# Antibody Fv variants against a Sporosarcina DUF2508 protein

The target was a DUF2508 domain-containing protein from an unclassified Sporosarcina.

Target sequence (residues unprefixed): MKLTNYRRQDIERAADLKKMAMHQIEALELCNWTDDMEEAVFRAETLLEMFKQVRVMQHMKRMDSSTHALATKLIAQGINAQAIKFTHKKAD

Starting Fv (heavy chain H: and light chain L:, each numbered sequentially): VH: QVQLVQSGAEVKKPGASVKVSCKAFGYTFTNYAIHWVRQAPGQGLEWVGWINPKSGETKYAQKFQGRVTMTRDTSISTAYMELSRLRSDDTAVYYCARDQNIIGDLAFDVWGQGTMVTVSS VL: DIQMTQSPSSVSASVGDRVTIACRASQDVYHDLNWYQQRPGKAPQLLIYAADFLQSGVPSRFSGSGSGTDFTLTINSLQPEDFATYYCQQSYRNTVTFGGGTKLEIK

Predicted starting complex, target first:
Amino acid sequence: MKLTNYRRQDIERAADLKKMAMHQIEALELCNWTDDMEEAVFRAETLLEMFKQVRVMQHMKRMDSSTHALATKLIAQGINAQAIKFTHKKAD
Amino acid sequence: QVQLVQSGAEVKKPGASVKVSCKAFGYTFTNYAIHWVRQAPGQGLEWVGWINPKSGETKYAQKFQGRVTMTRDTSISTAYMELSRLRSDDTAVYYCARDQNIIGDLAFDVWGQGTMVTVSS
Amino acid sequence: DIQMTQSPSSVSASVGDRVTIACRASQDVYHDLNWYQQRPGKAPQLLIYAADFLQSGVPSRFSGSGSGTDFTLTINSLQPEDFATYYCQQSYRNTVTFGGGTKLEIK
Repeated sequence: MKLTNYRRQDIERAADLKKMAMHQIEALELCNWTDDMEEAVFRAETLLEMFKQVRVMQHMKRMDSSTHALATKLIAQGINAQAIKFTHKKAD
Repeated sequence: QVQLVQSGAEVKKPGASVKVSCKAFGYTFTNYAIHWVRQAPGQGLEWVGWINPKSGETKYAQKFQGRVTMTRDTSISTAYMELSRLRSDDTAVYYCARDQNIIGDLAFDVWGQGTMVTVSS
Repeated sequence: DIQMTQSPSSVSASVGDRVTIACRASQDVYHDLNWYQQRPGKAPQLLIYAADFLQSGVPSRFSGSGSGTDFTLTINSLQPEDFATYYCQQSYRNTVTFGGGTKLEIK
């Protein structure tokens, strides 16, 4: 787990979700061997939702870092960054 | 500071109904399911059912289907369990418990103090 | 219905001992198993979730293991506050069944 991908407040929860995701991966391997596709679909859906939550945490780290970098620059220019809020998606 | 506080002990006659309340403190009530679990004197734990406080959706154990109703009032962060047509073997401590809502896991991380319901003639 | 069988039903032990408590499911529940401690006159408290995850605030002398049908709660170096009843609970496919409990008593 790469800790720099997460905010400090998210690290413990992200680690727990990734360990629980390993439980689902193990279950999926078993389901594939036993040809139990109803269980396989259930476990895959559970795993997907876990990964979506982890992905959200990584997105929040990127947004938080971008906001911090902008606030730091504005403070250096003598502008009150607390009055400026930015919603940034780091895609472009 | 996360806490579930239940209504007080009840004494009922066979055939009556009881309604137990469970008030949530210190967290967003609608984000966590509430389960009801009972324990007869000297016995183990028995799941009664659960409610989704956001939608009001419920699921009951088969043994209680048709006799139990679970509701909530989101404006006061309170869940309710009503059990009808009481019999002496319904005598138990009734707990409400919060589901921690970790995906793929129904684990109860916060419990109320319990409500003793005594059914006697 | 998934039936959960705990063994032993009671155990006597001394402070400092290692104790293991077993829980068996009537069918494969994967890792969907939780453990609770209940002290006399108190509500249960979550110890372990998802078979082997230690709940926040629970001492590290508690550990869980197992998957499928066979699960174990281990308590290393028993303390006076550990004398209680322990329950397992399965959560497979959003269902809930408790084991019958194991009472841990001071020898």

All structures and binding effects described here were computed, and none was measured.

Design 1. Tryptophan in place of L:Tyr30 was predicted to weaken binding. The tyrosine, in CDR-L1, had rested against Ala27, Glu39 and Arg43 of the target. The variant could not be placed reliably, perhaps because the larger indole did not fit among them.

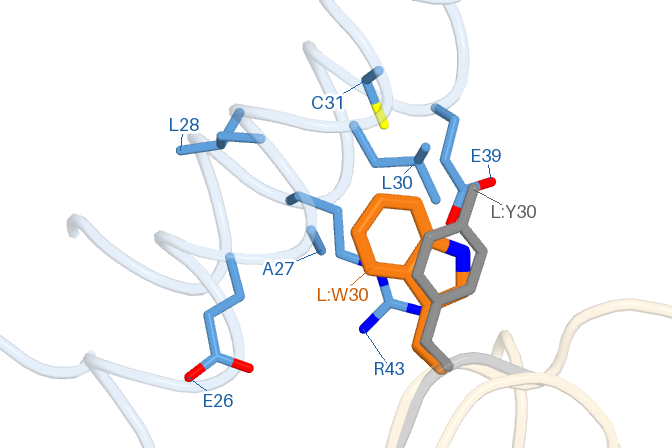
Tryptophan (orange) in place of L:Tyr30 (gray), with target residues including Ala27, Glu39 and Arg43 in blue. Only one of the repeated predictions is pictured each time, with dashes for its possible hydrogen bonds; the text counts only contacts that most of the models share.

Design 2. Histidine in place of L:Tyr49 left predicted affinity about the same. This framework position lost its hydrogen bond to Asp16, and the shorter histidine only grazed Met20. Gains elsewhere may have compensated: H:Asp105 packed against Met20, and L:Arg93 hydrogen-bonded to the Glu38 backbone. The starting Fv remained the working design.

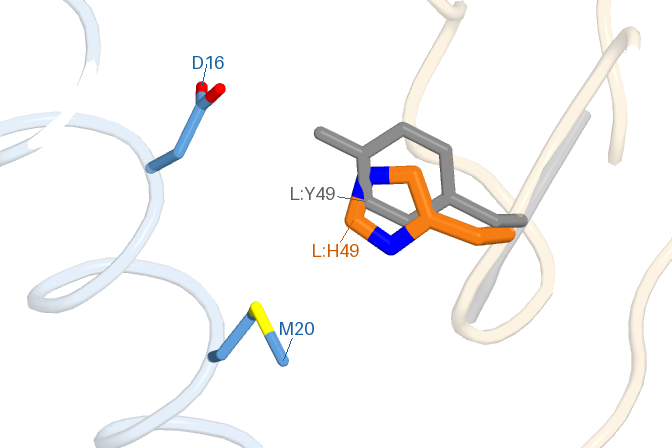
Histidine in place of L:Tyr49, with Asp16 and Met20.

Design 3. With proline in place of L:Asp32 and tyrosine in place of L:Phe53, predicted affinity fell sharply. The aspartate had formed a salt bridge with Arg43, while the phenylalanine, in CDR-L2, had lain along a helix at Asp16, Lys19, Met20 and His23. No dependable complex emerged. Proline removes the charge and could distort CDR-L1, but the two substitutions were not tested separately.

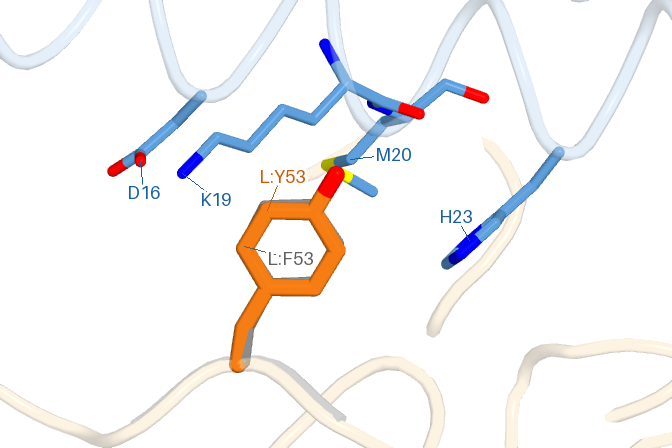
Tyrosine in place of L:Phe53, with Asp16, Lys19, Met20 and His23.

Design 4. Threonine in place of H:Ile102, together with glycine in place of L:Tyr92, was expected to reduce affinity greatly. The CDR-H3 isoleucine had covered Met20, and the CDR-L3 tyrosine had both packed against and hydrogen-bonded to Glu39. The binding mode became uncertain. Both substitutions removed packing surface, so either could have been responsible.

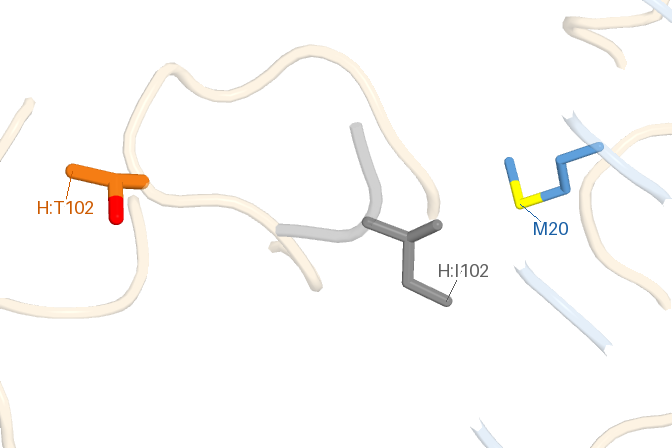
Threonine in place of H:Ile102, with Met20.

Design 5. An Fv with leucine in place of H:Ile103 and tyrosine in place of L:His31 was expected to be a much weaker binder. The isoleucine had sat against Glu49, Met50 and Gln53, and the histidine against His23. Altered branching or a larger ring may have spoiled the fit, but there was no trustworthy structure to show which.

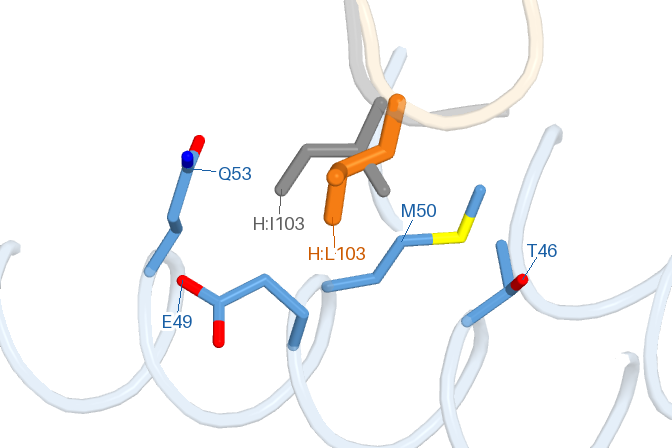
Leucine in place of H:Ile103, with Thr46, Glu49, Met50 and Gln53.

Design 6. Lysine in place of L:Tyr30 was predicted to weaken binding severely, and the Fv found no well-defined position on the target. A flexible, charged chain probably could not reproduce the ring's packing across Ala27, Glu39 and Arg43, and Arg43 may also have repelled it.

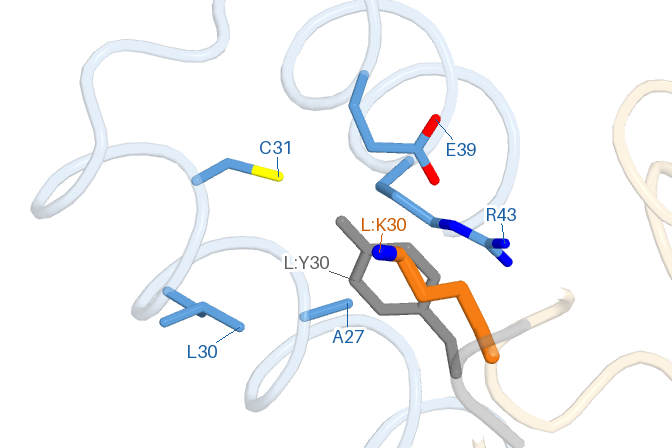
Lysine in place of L:Tyr30, with Ala27, Glu39 and Arg43.

Design 7. Arginine in place of L:Tyr49 made little difference to predicted affinity. The hydrogen bond to Asp16 became a salt bridge, H:Asp105 gained packing against Met20, and H:Ile103 lost contact with Gln53. The cost of drawing charges out of water may have cancelled the benefit of pairing them. Tyrosine was retained.

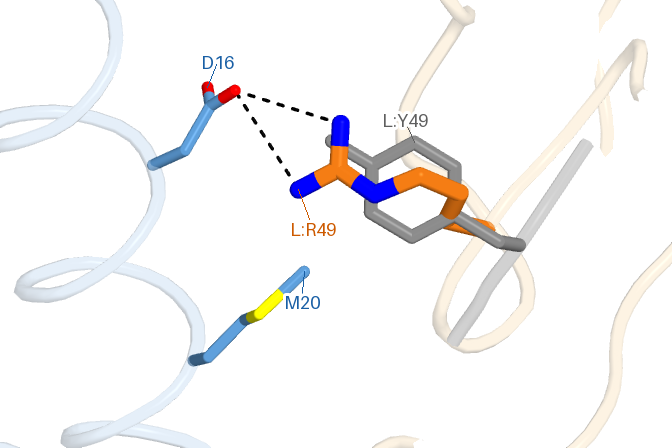
Arginine in place of L:Tyr49, with Asp16 and Met20.

Design 8. With tryptophan in place of L:Phe53, predicted affinity fell steeply. Phenylalanine had fitted against Asp16, Lys19, Met20 and His23, whereas the variant yielded no reliable arrangement. This face of the helix probably lay too close to admit a bulkier ring.

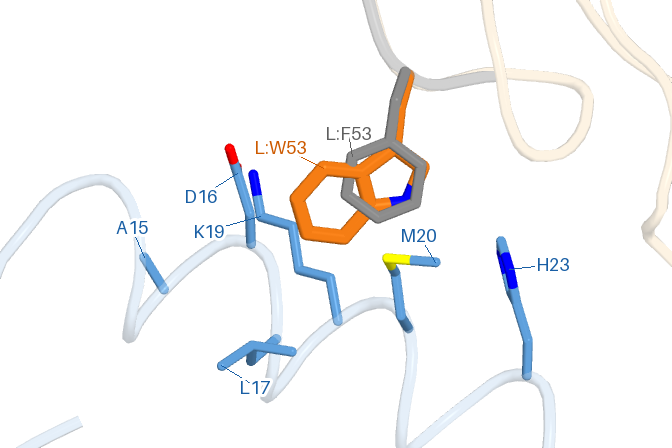
Tryptophan in place of L:Phe53, with Asp16, Lys19, Met20 and His23.

Design 9. Glutamate in place of L:Tyr30 was expected to reduce affinity greatly, and left the complex poorly defined. The tyrosine had touched both Glu39 and Arg43, so a charge of either sign would have had a like-charged neighbour. Together with designs 1 and 6, this suggested a preference for a neutral ring of tyrosine's size.

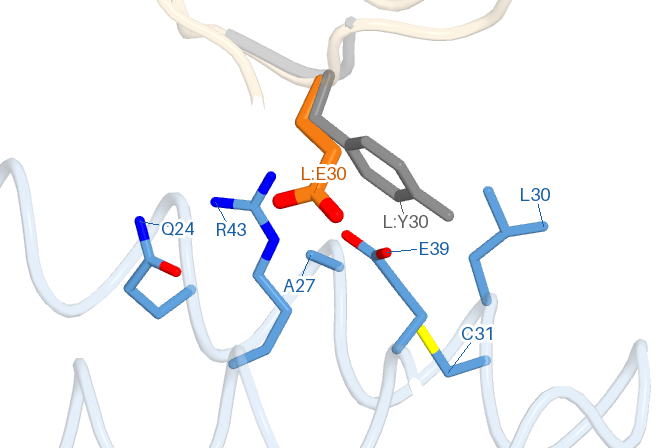
Glutamate in place of L:Tyr30, with Ala27, Glu39 and Arg43.

Design 10. Lysine in place of H:Ile103 was predicted to weaken binding. The isoleucine had packed against Glu49, Met50 and Gln53, but the lysine's contacts could not be assigned with confidence. Although Glu49 offered a possible salt bridge, compact nonpolar contact with Met50 may have mattered more.

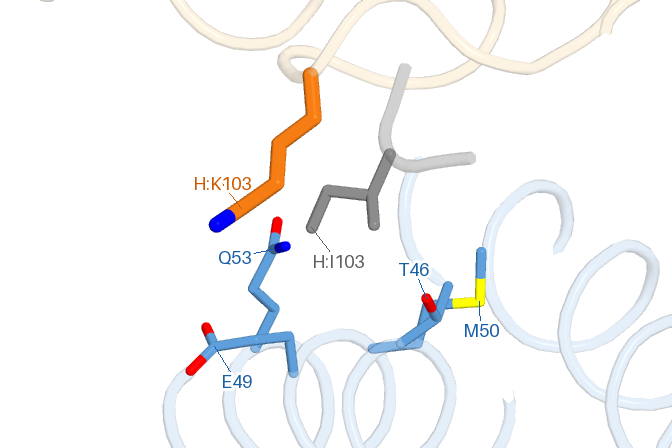
Lysine in place of H:Ile103, with Thr46, Glu49, Met50 and Gln53.

Design 11. With glutamine in place of L:Ala50, predicted affinity held roughly steady. The alanine had only brushed Met20 and His23, and glutamine added an equally faint contact with Gln24. The Fv shifted and L:Arg93 hydrogen-bonded to the Glu38 backbone, but the longer side chain gained no firm hold and was not kept.

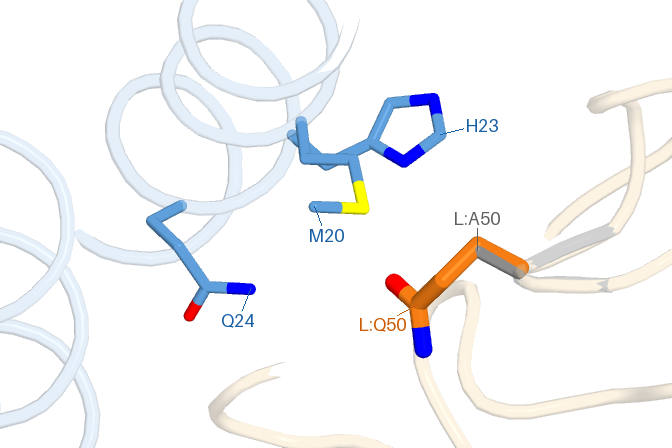
Glutamine in place of L:Ala50, with Met20, His23 and Gln24.

Design 12. Asparagine in place of H:Asp105 was expected to enhance affinity, and this became the working design. The CDR-H3 aspartate had skimmed Met20, while asparagine made no persistent target contact. L:Arg93 gained a hydrogen bond to the Glu38 backbone, and L:Tyr49 lost its bond to Asp16. These contacts did not explain the gain, though removing an unpaired charge near the interface may have helped.

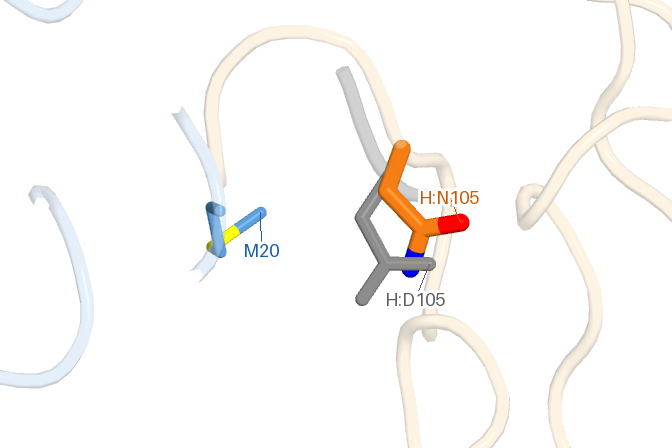
Asparagine in place of H:Asp105, with Met20.

Design 13. Isoleucine in place of L:Phe53 was predicted to strengthen binding greatly, and was carried forward. It kept the packing against Asp16, Lys19 and Met20 but not His23. Nearby, L:Tyr49 recovered its hydrogen bond to Asp16, L:Ala50 settled against Met20, and the L:Asp52 backbone hydrogen-bonded to Lys19, while H:Ile103 left Gln53. The smaller side chain may have let CDR-L2 approach the helix more closely, consistent with the opposite result for tryptophan.

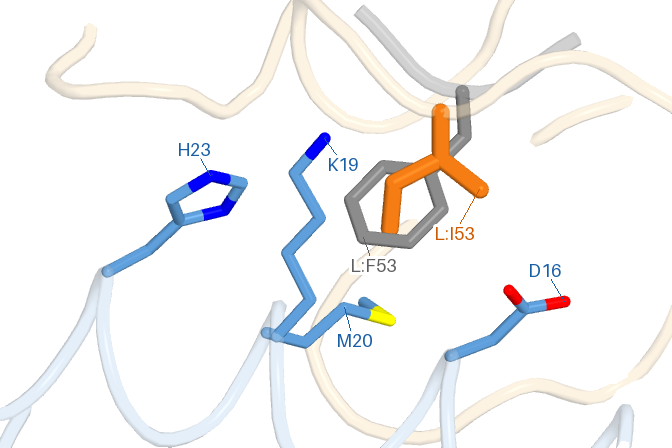
Isoleucine in place of L:Phe53, with Asp16, Lys19, Met20 and His23.

Design 14. Threonine in place of H:Gly104 left predicted affinity essentially unchanged. Like the glycine, it made only glancing contact with Thr46 and Met50. This CDR-H3 position apparently had room for a side chain, but threonine found no firm partner and was not adopted.

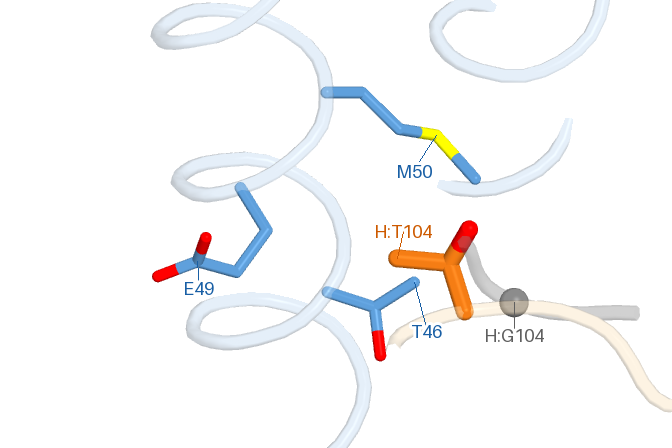
Threonine in place of H:Gly104, with Thr46, Glu49 and Met50.

Design 15. With aspartate in place of H:Ser55 and asparagine in place of H:Gly104, predicted affinity rose, and both entered the working design. Neither residue at H:55, in CDR-H2, touched the target consistently. Unlike the glycine, H:Asn104 packed against Phe42 and hydrogen-bonded to Thr46, and its backbone bonded to Thr87. The Fv shifted, bringing H:Asn31 against Asn80, and H:Ala33 and H:Trp50 against His88. The amide may have reached partners that threonine could not, but neither substitution was tested alone, so the gain belonged to the pair.

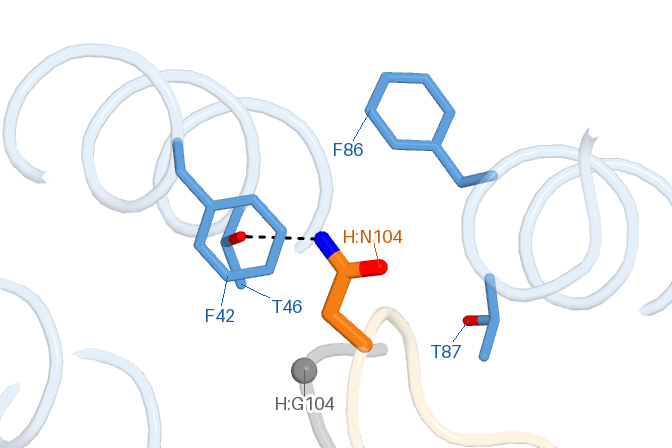
Asparagine in place of H:Gly104, with Phe42, Thr46, Phe86 and Thr87.

Design 16. The variant with glutamine in place of L:Asp32 was expected to be a weaker binder than the working design. The salt bridge with Arg43 became a hydrogen bond. Packing was gained between H:Asn104 and Thr46 and between H:Leu106 and His88, but H:Ala33 parted from His88, H:Ile102 from Arg13 and L:Tyr49 from Met20. Loss of the charge pair was the likeliest cause, and aspartate stayed.

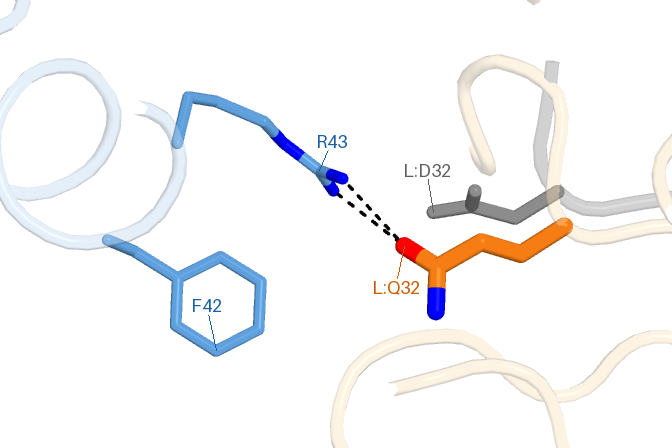
Glutamine in place of L:Asp32, with Phe42 and Arg43.

Design 17. Leucine in place of H:Trp50 had little effect on predicted affinity and was not kept. The tryptophan had leaned on His88, whereas leucine made no lasting contact. As the Fv shifted, H:Asn31 left Asn80, H:Asn52 left Ile84, and H:Asn101 lost a hydrogen bond to the Asn80 backbone. These contacts may therefore have contributed little.

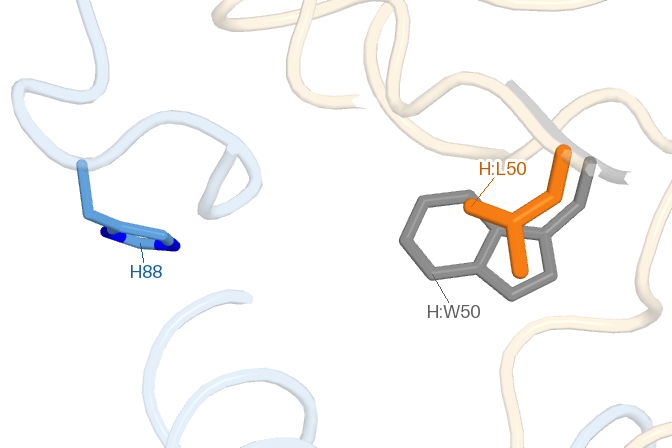
Leucine in place of H:Trp50, with His88.

Design 15 was the best overall and was expected to be a far stronger binder than the starting Fv. It carried the substituted residues H:Asp55, H:Asn104, H:Asn105 and L:Ile53, and its interface was modelled with confidence.

Final sequence: VH: QVQLVQSGAEVKKPGASVKVSCKAFGYTFTNYAIHWVRQAPGQGLEWVGWINPKDGETKYAQKFQGRVTMTRDTSISTAYMELSRLRSDDTAVYYCARDQNIINNLAFDVWGQGTMVTVSS VL: DIQMTQSPSSVSASVGDRVTIACRASQDVYHDLNWYQQRPGKAPQLLIYAADILQSGVPSRFSGSGSGTDFTLTINSLQPEDFATYYCQQSYRNTVTFGGGTKLEIK

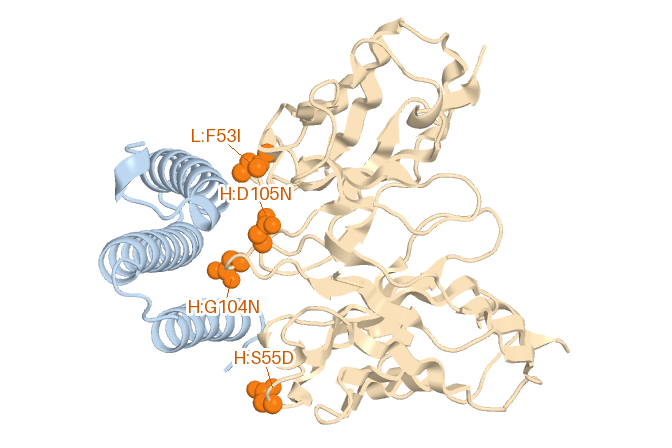
The whole final complex, with the target in pale blue, the Fv in pale orange and the side chains that differ from the start as orange spheres.

On the light chain, the predictions favored tyrosine at L:30 against Ala27, Glu39 and Arg43, and a negative charge at L:32 to pair with Arg43. They also favored a compact hydrophobic residue at L:53 along the helix from Asp16 to His23, a span that isoleucine covered in the final model. L:Tyr92 and L:Arg93 engaged Glu39 through a hydrogen bond and a salt bridge, although neither was varied alone.

In CDR-H3, the favored arrangement had isoleucines at H:102 and H:103 against Met20 and Met50, and a neutral amide rather than an acid at H:105. Asparagine at H:104, introduced alongside H:Asp55, reached Phe42, Thr46 and Thr87. The substitutions tried at L:49, L:50 and H:50 were tolerated without predicted gain. The predictions argued against tryptophan at L:30 or L:53, either charge at L:30, lysine at H:103 and loss of the acid at L:32.